# Reading an antibody interface on an NTF2-related export protein

The target is an NTF2-related export protein, or possibly one domain of it, from the fungal family Chaetomiaceae. The binder is an antibody Fv. All structures here are models, and their effects on binding are estimates that no experiment has tested.

Target: MDNPQVQGVVSQFLEHYYTTLDTDRSRLGPLYRENSTLTFSGGKEPGTPQTGTTEIVKKLVELPFQKLEHNLKELRIDVQLSPNNGILILVTGDLKVDGGDYPLPFSQIFQLFQDPAGQWFLFNDIFRLLI

Starting binder: VH: EVQLLESGGGLVQPGGSLRLSCAASGFTFSKYALGWVRQAPGKGLEWVSSIGEGRDPTYYADSVKGRFTISRDNSKNTLYLQMNSLRAEDTAVYYCAKIRLTSDEDSHMYWGQGTLVTVSS VL: DIQMTQSPSSLSASVGDRVTITCRASQYLFFPVNWYQQKPGKAPKLLIYSTNTLASGVPSRFSGSGSGTDFTLTISSLQPEDFATYYCQQDRISGWTFGQGTKVEIK

Here is the predicted structure of the unmutated complex.
Amino acid sequence: MDNPQVQGVVSQFLEHYYTTLDTDRSRLGPLYRENSTLTFSGGKEPGTPQTGTTEIVKKLVELPFQKLEHNLKELRIDVQLSPNNGILILVTGDLKVDGGDYPLPFSQIFQLFQDPAGQWFLFNDIFRLLI
Amino acid sequence: EVQLLESGGGLVQPGGSLRLSCAASGFTFSKYALGWVRQAPGKGLEWVSSIGEGRDPTYYADSVKGRFTISRDNSKNTLYLQMNSLRAEDTAVYYCAKIRLTSDEDSHMYWGQGTLVTVSS
Amino acid sequence: DIQMTQSPSSLSASVGDRVTITCRASQYLFFPVNWYQQKPGKAPKLLIYSTNTLASGVPSRFSGSGSGTDFTLTISSLQPEDFATYYCQQDRISGWTFGQGTKVEIK
């Protein structure tokens, strides 16, 4: 994406999201809204969608992982603009779980919109471990 | 209570090296990102370098990239800054800082008292 | 590569005055803005973190606000101990960016 403002929003968002996810994922709530949806798939079966800030944060906090460590410097990122000035982001990369030695590949799709106050929020969030 | 104590500053000639240390206590060191901030005499605050807690990514200001190396030893609760190829413009008080990473009230951003580095002939 | 520009660079005020310092980011910030007070010969002292939260022991005359690109530190009634230099900072691990500082002087 060649728009510097969009690139800035995306790079800051991804840094904020993954550093928060890896350090204290209970703090991710402000990124979501009541109409937001998270699907988290940790295996070959499809994940179950969670809707709204409370259910999304509950899902993330209750994941069966003590520690996640995303490889921020090696993320591969593809960006498209979407209707209503939204930003669609595809991320592929790797993470380590619970201090393990083997990185696990993942993909994740984010859909960002601005609310009426101009704050960026996460409308759709689809995460999948590629194992 | 959170405490950060910098050491290792001193007088050094241009082209020389110094290693700064920051001893930390009062928080779970391994859970926080950390960094160095400097202030030249009579000037404002300038970020120097940061290191993450996870896959330990390191970041550097352009003015120090390639010359300075940030590191941490979580078993000793210590942050380091290896400064090589020092220049006169590196003269400053160097502060160690903890980055806020949780919603806990005790997760405030904290500063040490600083250690002076003087680069002079 | 975010720049934080403070306004004004300096100001003169009397005890009791309301003082407003602004900090403008060069792009939208996902990260919070902190405010620091620094007196000559001393380390910076945290006043406000997470944009609008008072640090422990900071008097209630200090307040912070803002979002996106525009952030403000307000001192509702300036006291003699408040004459200092104030800095804003965006709290991002890949590069903490500080404003250039605002010196508040006695009139």
């Amino acid at each position: 994406m060649d728009n510097p403002q969009v690139q800035g929003v995306v790079s800051q968002f991804l840094e904020h999201y993954y550093t928060t996810l890896d350090t204290d994922r209970s703090r991710l709530g402000p990124l979501y809204r009541e109409n937001s949806t998270l699907t988290f798939s940790g295996g070959k079966e499809p994940g179950t969608p969670q809707t709204g800030t409370t259910e999304i944060v509950k899902k993330l906090v209750e994941l069966p992982f003590q520690k996640l460590e995303h490889n921020l410097k090696e993320l591969r990122i593809d960006v498209q603009l979407s209707p209503n000035n939204g930003i669609l982001i595809l991320v592929t990369g790797d993470l380590k779980v619970d201090g393990g030695d083997y990185p696990l590949p993942f993909s994740q799709i984010f859909q960002l919109f601005q609310d009426p106050a101009g704050q960026w929020f996460l409308f759709n969030d689809i995460f999948r471990l590629l194992i | 209570e959170v405490q950060l104590l910098e050491s290792g500053g001193g007088l050094v000639q241009p082209g020389g090296s110094l290693r700064l240390s920051c001893a930390a206590s009062g928080f779970t060191f391994s859970k926080y990102a950390l960094g160095w901030v400097r202030q030249a005499p009579g000037k404002g605050l300038e970020w120097v370098s940061s290191i993450g807690e996870g896959r330990d990514p390191t970041y550097y200001a352009d003015s120090v990239k390639g010359r300075f190396t940030i590191s941490r030893d979580n078993s000793k609760n210590t942050l380091y800054l290896q400064m090589n190829s020092l220049r006169a413009e590196d003269t400053a008080v160097y502060y160690c800082a903890k980055i806020r990473l949780t919603s806990d009230e005790d997760s405030h951003m904290y500063w040490g008292q600083g250690t002076l580095v003087t680069v002079s002939s | 590569d975010i720049q934080m520009t403070q306004s004004p660079s300096s100001l003169s005020a009397s005890v009791g005055d309301r003082v407003t310092i602004t900090c403008r980011a060069s792009q939208y910030l996902f990260f919070p803005v902190n405010w620091y007070q620094q007196k000559p010969g001393k380390a910076p002292k945290l006043l406000i973190y997470s944009t609008n939260t008072l640090a422990s022991g900071v008097p209630s005359r200090f307040s912070g606000s803002g979002s996106g690109t525009d952030f403000t530190l307000t001192i509702s009634s300036l006291q003699p101990e408040d004459f200092a230099t104030y800095y804003c900072q965006q709290d991002r691990i890949s590069g903490w960016t500080f404003g250039q500082g605002t010196k508040v002087e006695i009139k």

H: and L: mark the binder's heavy and light chains, each numbered sequentially rather than by an antibody scheme. Residues without a prefix belong to the target.

The site centers on a helix bearing Val9, Gln12, Phe13, Glu15 and His16, with Arg27, Leu31, Gln119 and Trp120 nearby. Initially, the light chain's CDR-L1 and CDR-L3 loops meet this helix, while the heavy chain reaches Arg27 and a separate patch around Lys73. Each variant is compared with its parent, the best design so far.

## Isoleucine in place of H:Thr102, asparagine in place of L:Ser94

Together, these substitutions shift predicted binding sharply for the worse. H:Thr102 grazes Asp24 and Arg27; in a shifted pose, isoleucine grazes His16 and Pro30 instead. Asparagine keeps a hydrogen bond to Glu15 but loses the serine's backbone bond to it, and L:Arg92 stops packing against Gln12 and Glu15. Either substitution could be responsible.

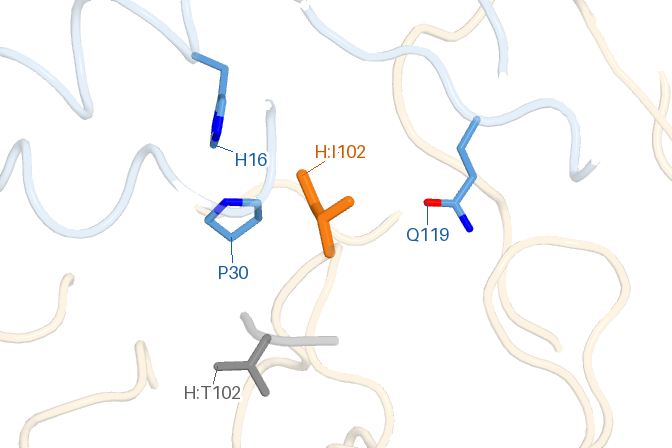
Isoleucine in place of H:Thr102 with target His16, Pro30 and Gln119, showing the old side chain in gray, the new in orange and the target in blue. In every panel, a dashed line is a polar contact in that particular model; the description keeps to bonds found in a majority of the models.

## Histidine in place of L:Leu29

For this substitution, the predicted verdict is much worse. The leucine only brushes Gln12, yet histidine leaves no reliable model of the complex. Perhaps leucine supports the shape of CDR-L1 in a way a polar ring cannot.

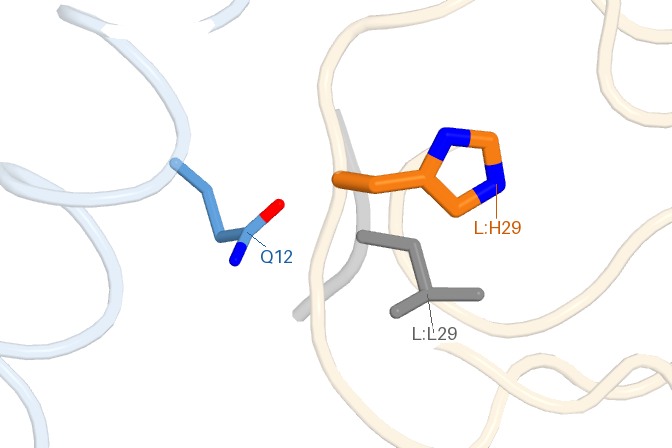
Histidine in place of L:Leu29, with target Gln12.

## Histidine in place of L:Phe30, alanine in place of L:Arg92

Once these are introduced, the modeled interaction weakens greatly, and its pose becomes uncertain. The phenylalanine nestles among Val9, Gln12, Phe13, Leu31 and Trp120, a largely greasy patch that probably suits histidine less. Alanine cannot replace the arginine's salt bridge to Glu15. Both losses could matter.

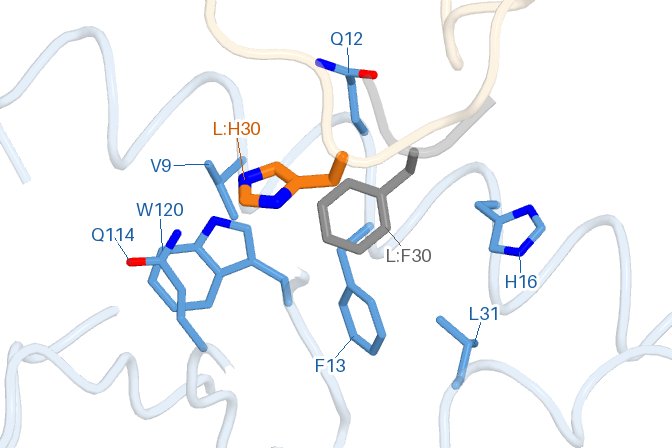
Histidine in place of L:Phe30, with target residues including Val9, Phe13, Leu31 and Trp120.

## Serine in place of L:Gln27, leucine in place of L:Phe30

The expected consequence for complex formation is a large loss, with no dependable pose. Serine may be too short to copy the glutamine's hydrogen bond to Gln12, while leucine offers the greasy patch less surface than phenylalanine. Their effects cannot be separated.

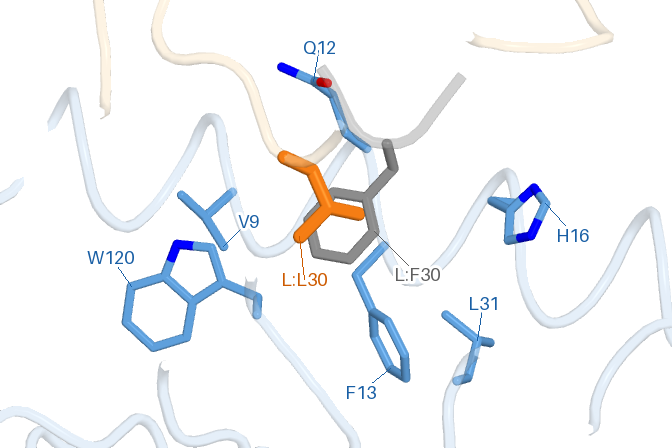
Leucine in place of L:Phe30, with target residues including Val9, Phe13, Leu31 and Trp120.

## Asparagine in place of L:Tyr28

This substitution leaves predicted binding about as it is. The pose moves, and the tyrosine's packing and hydrogen bonds with Gln119 and Trp120 disappear, as does some L:Arg92 packing. The backbone hydrogen bond to Gln12 survives, suggesting that the main chain matters more here than the ring. The parent keeps its tyrosine.

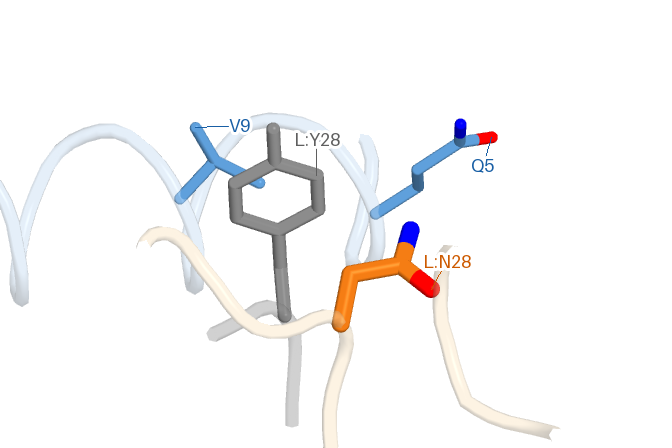
Asparagine in place of L:Tyr28, with target Gln5 and Val9.

## Isoleucine in place of L:Leu29

Placed in the parent, isoleucine moves computed binding far in the unfavorable direction. No convincing pose emerges, which leucine's faint contact with Gln12 cannot explain. Isoleucine is similarly greasy but branches nearer the backbone, so this result and the histidine one suggest that the loop needs leucine's particular shape.

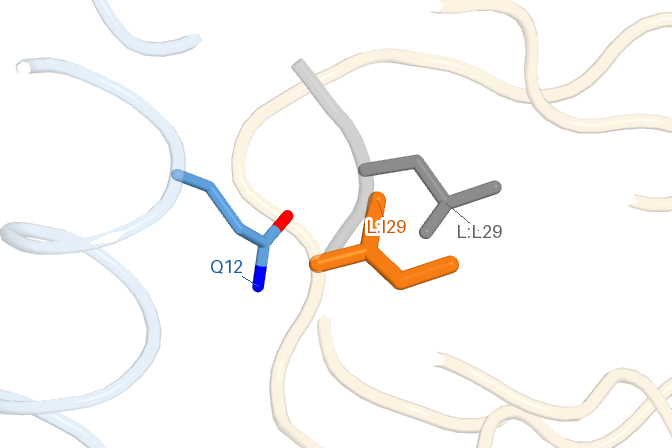
Isoleucine in place of L:Leu29, with target Gln12.

## Tyrosine in place of H:Leu101

Here the prediction is better, and the variant becomes the parent. Leucine has no steady target contact, and tyrosine only skims His16. The binder repositions, however: L:Phe30 adds packing against Leu112, although L:Arg92 loses packing and H:Glu53 approaches the like-charged Asp24. The benefit may come indirectly from this new seating.

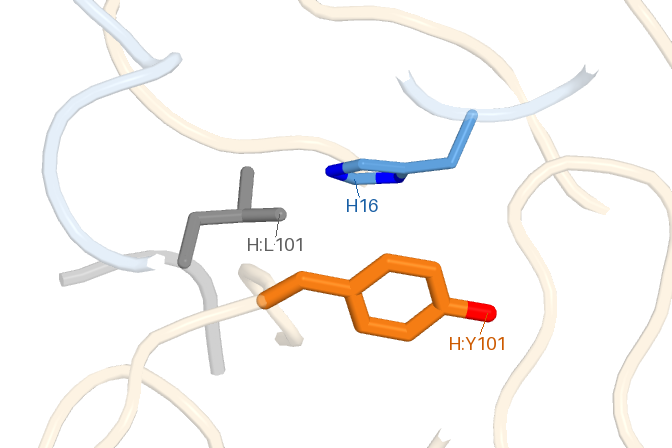
Tyrosine in place of H:Leu101, with target His16.

## Glutamate in place of H:Tyr101, asparagine in place of L:Phe30

With this pair, the predicted interaction weakens drastically and has no trustworthy pose. Glutamate puts a charge where the ring skims His16. Asparagine offers a small polar amide to the hydrophobic patch, a plausible mismatch, though both substitutions may contribute.

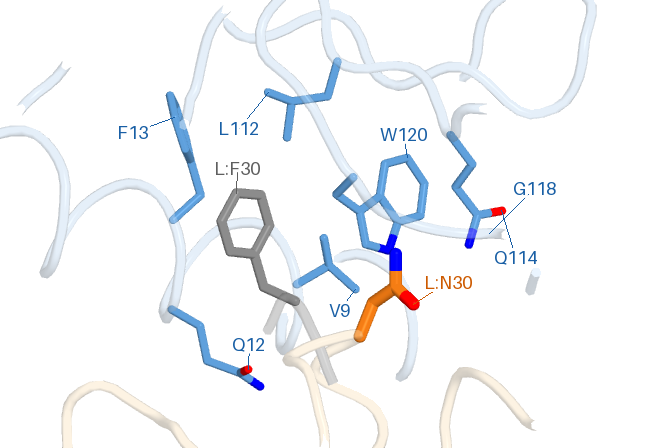
Asparagine in place of L:Phe30, with target residues including Val9, Phe13, Leu112 and Trp120.

## Glycine in place of H:Ser103

The computed effect on complex formation is a loss. Both residues make only glancing contact with Pro30. H:Asp104 gains a salt bridge to Arg27, but H:Thr102 stops packing against Pro30 and L:Phe30 leaves Leu112. Glycine may loosen CDR-H3, at a cost the new salt bridge does not repay.

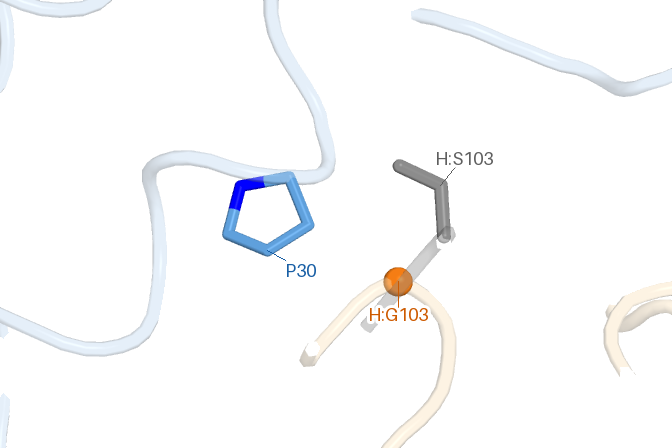
Glycine in place of H:Ser103, with target Pro30.

## Asparagine in place of L:Tyr28, tyrosine in place of L:Ser50

This combination greatly weakens predicted binding and leaves the pose unresolved. In this parent, L:Tyr28 rests against Met1, Gln5 and Val9, while the L:Ser50 backbone hydrogen-bonds to Gln119. Asparagine was tolerated earlier, which casts suspicion on the bulky new tyrosine, but that was in a different parent and pose.

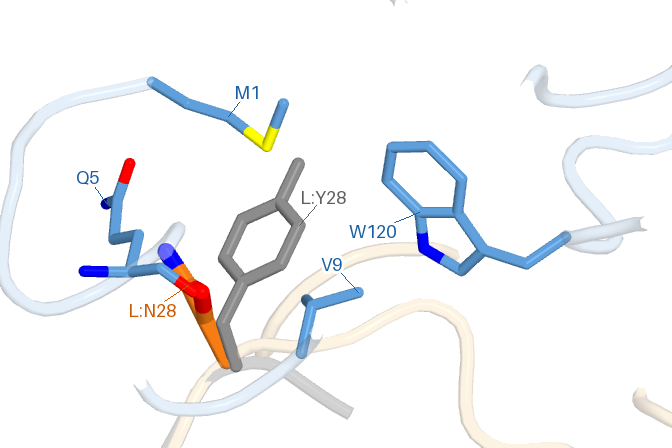
Asparagine in place of L:Tyr28, with target Met1, Gln5, Val9 and Trp120.

## Phenylalanine in place of L:Tyr28, valine in place of L:Ser94

Added to the parent, these shift modeled binding very unfavorably, and no reliable pose remains. Each removes a hydroxyl. Phenylalanine keeps the ring that packs near Val9, whereas valine's side chain cannot reproduce serine's hydrogen bond to Glu15. That makes valine the likelier cause, though it is not tested alone.

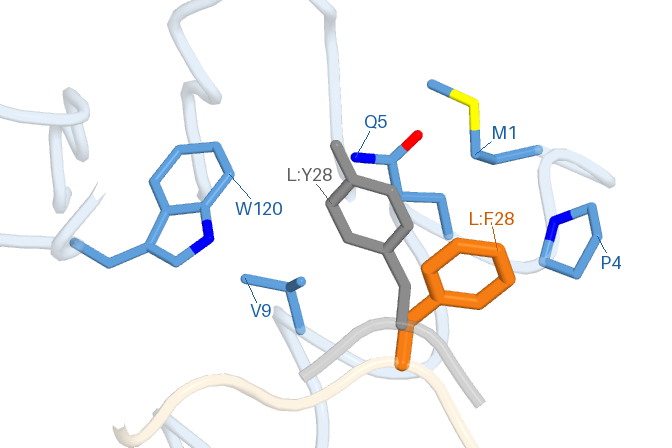
Phenylalanine in place of L:Tyr28, with target Met1, Pro4, Gln5, Val9 and Trp120.

## Arginine in place of L:Pro32, asparagine in place of L:Arg92

The predicted call is far worse, again without a settled pose. The proline has no steady target contact but may brace CDR-L1. Neutral asparagine gives up the salt bridge to Glu15, and an arginine elsewhere does not rescue the design.

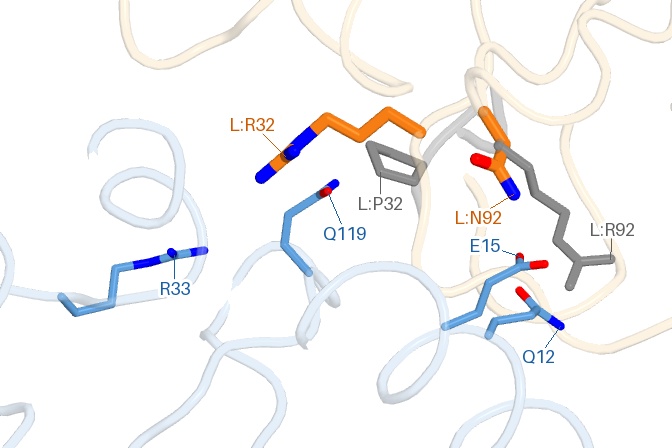
Arginine in place of L:Pro32 and asparagine in place of L:Arg92, with target Gln12, Glu15, Arg33 and Gln119.

## Threonine in place of L:Arg92

Once threonine is introduced, the computed interaction weakens sharply and the pose is in doubt. This variant isolates the position. Threonine has neither arginine's reach nor its charge, so the salt bridge to Glu15 looks important, consistent with the alanine and asparagine variants.

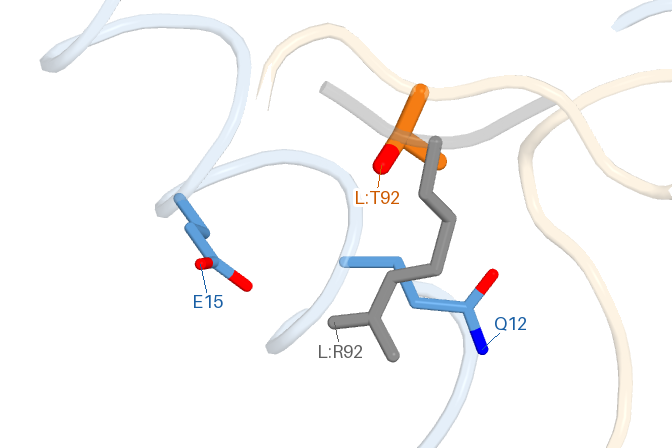
Threonine in place of L:Arg92, with target Gln12 and Glu15.

## Proline in place of L:Ile93

The predicted result for complex formation is a gain, and proline is carried forward. Isoleucine packs against Glu15 and Thr19, proline only against Glu15. As the pose shifts, L:Tyr28 regains hydrogen bonds to Gln119 and the Trp120 backbone. H:Glu53 leaves the like-charged Asp24 but also gives up a salt bridge to Arg27. Proline may help by stiffening the loop between L:Arg92 and L:Ser94.

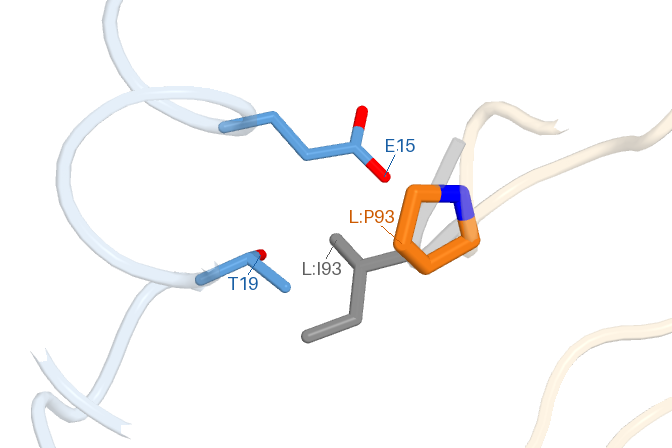
Proline in place of L:Ile93, with target Glu15 and Thr19.

## Alanine in place of H:Glu53, serine in place of L:Asp91

These substitutions strengthen predicted binding, and both enter the parent. The glutamate only brushes Thr23, whereas alanine packs against Arg27. Neither residue at L:91 has a steady target contact. In the shifted pose, the H:Ser30 backbone hydrogen-bonds to Arg27, H:Asp56 packs against Thr23 and H:Pro57 against Thr19, while L:Tyr28 loses its bonds to Gln119 and Trp120. Shedding negative charge may ease the approach to a surface bearing Glu15 and Asp24, but neither substitution can claim the credit alone.

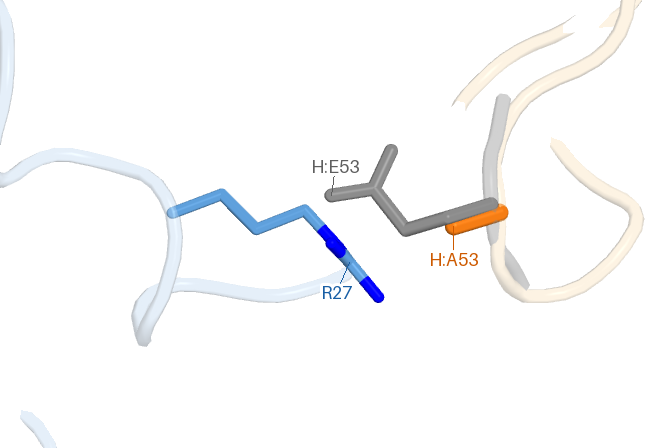
Alanine in place of H:Glu53, with target Arg27.

## Lysine in place of H:Tyr32, leucine in place of L:Phe30

In the parent, this pair shifts expected binding strongly for the worse. Neither residue at H:32 steadily touches the target. Leucine keeps Gln12, Phe13 and Trp120 but loses Val9 and Leu31, suggesting it underfills the patch. Backbone bonds from H:Ser30 to Arg27 and L:Ser50 to Gln119 also vanish, and the lysine may contribute indirectly.

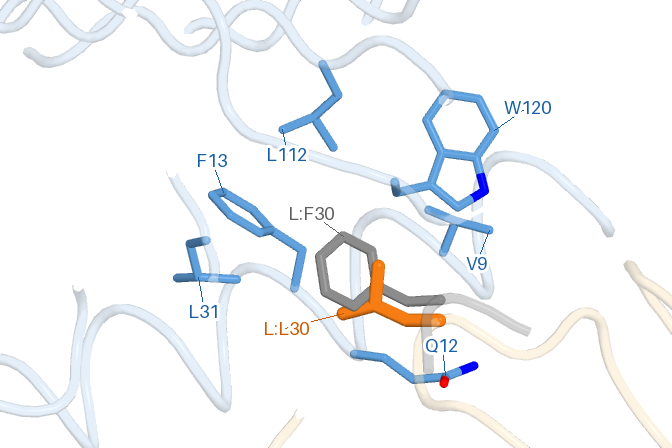
Leucine in place of L:Phe30, with target residues including Val9, Phe13, Leu31 and Trp120.

## The resulting design

The best design carries H:Ala53, H:Tyr101, L:Ser91 and L:Pro93. It is predicted to bind far better than the starting Fv, with a confidently modeled interface.

Final binder: VH: EVQLLESGGGLVQPGGSLRLSCAASGFTFSKYALGWVRQAPGKGLEWVSSIGAGRDPTYYADSVKGRFTISRDNSKNTLYLQMNSLRAEDTAVYYCAKIRYTSDEDSHMYWGQGTLVTVSS VL: DIQMTQSPSSLSASVGDRVTITCRASQYLFFPVNWYQQKPGKAPKLLIYSTNTLASGVPSRFSGSGSGTDFTLTISSLQPEDFATYYCQQSRPSGWTFGQGTKVEIK

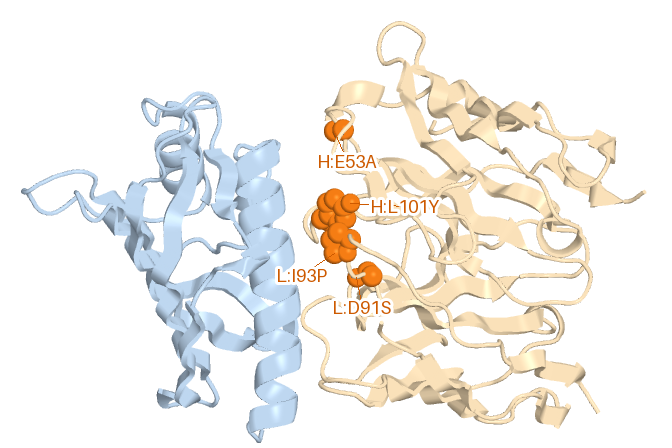
The whole final complex, with the target in pale blue, the binder in pale orange and side chains that differ from the start as orange spheres.

## What this target wants

The predictions favor a large aromatic side chain at L:30, covering Val9, Phe13, Leu31 and Trp120, although every replacement came with a second substitution. They favor a long, positive side chain at L:92 and a small hydrogen-bond donor at L:94, both facing Glu15. Gln12 takes hydrogen bonds from L:Gln27 and the CDR-L1 backbone.

Around this core, the models prefer leucine at L:29, tyrosine at H:101 and proline at L:93, probably for loop shape and seating. Small neutral residues at H:53 and L:91 are favored as a pair, with the heavy chain resting against Thr19, Thr23 and Arg27.

The predictions argue against shrinking L:Phe30 or making it polar, neutralizing L:Arg92, putting glycine at H:103, and assuming that a residue with little target contact is free to change.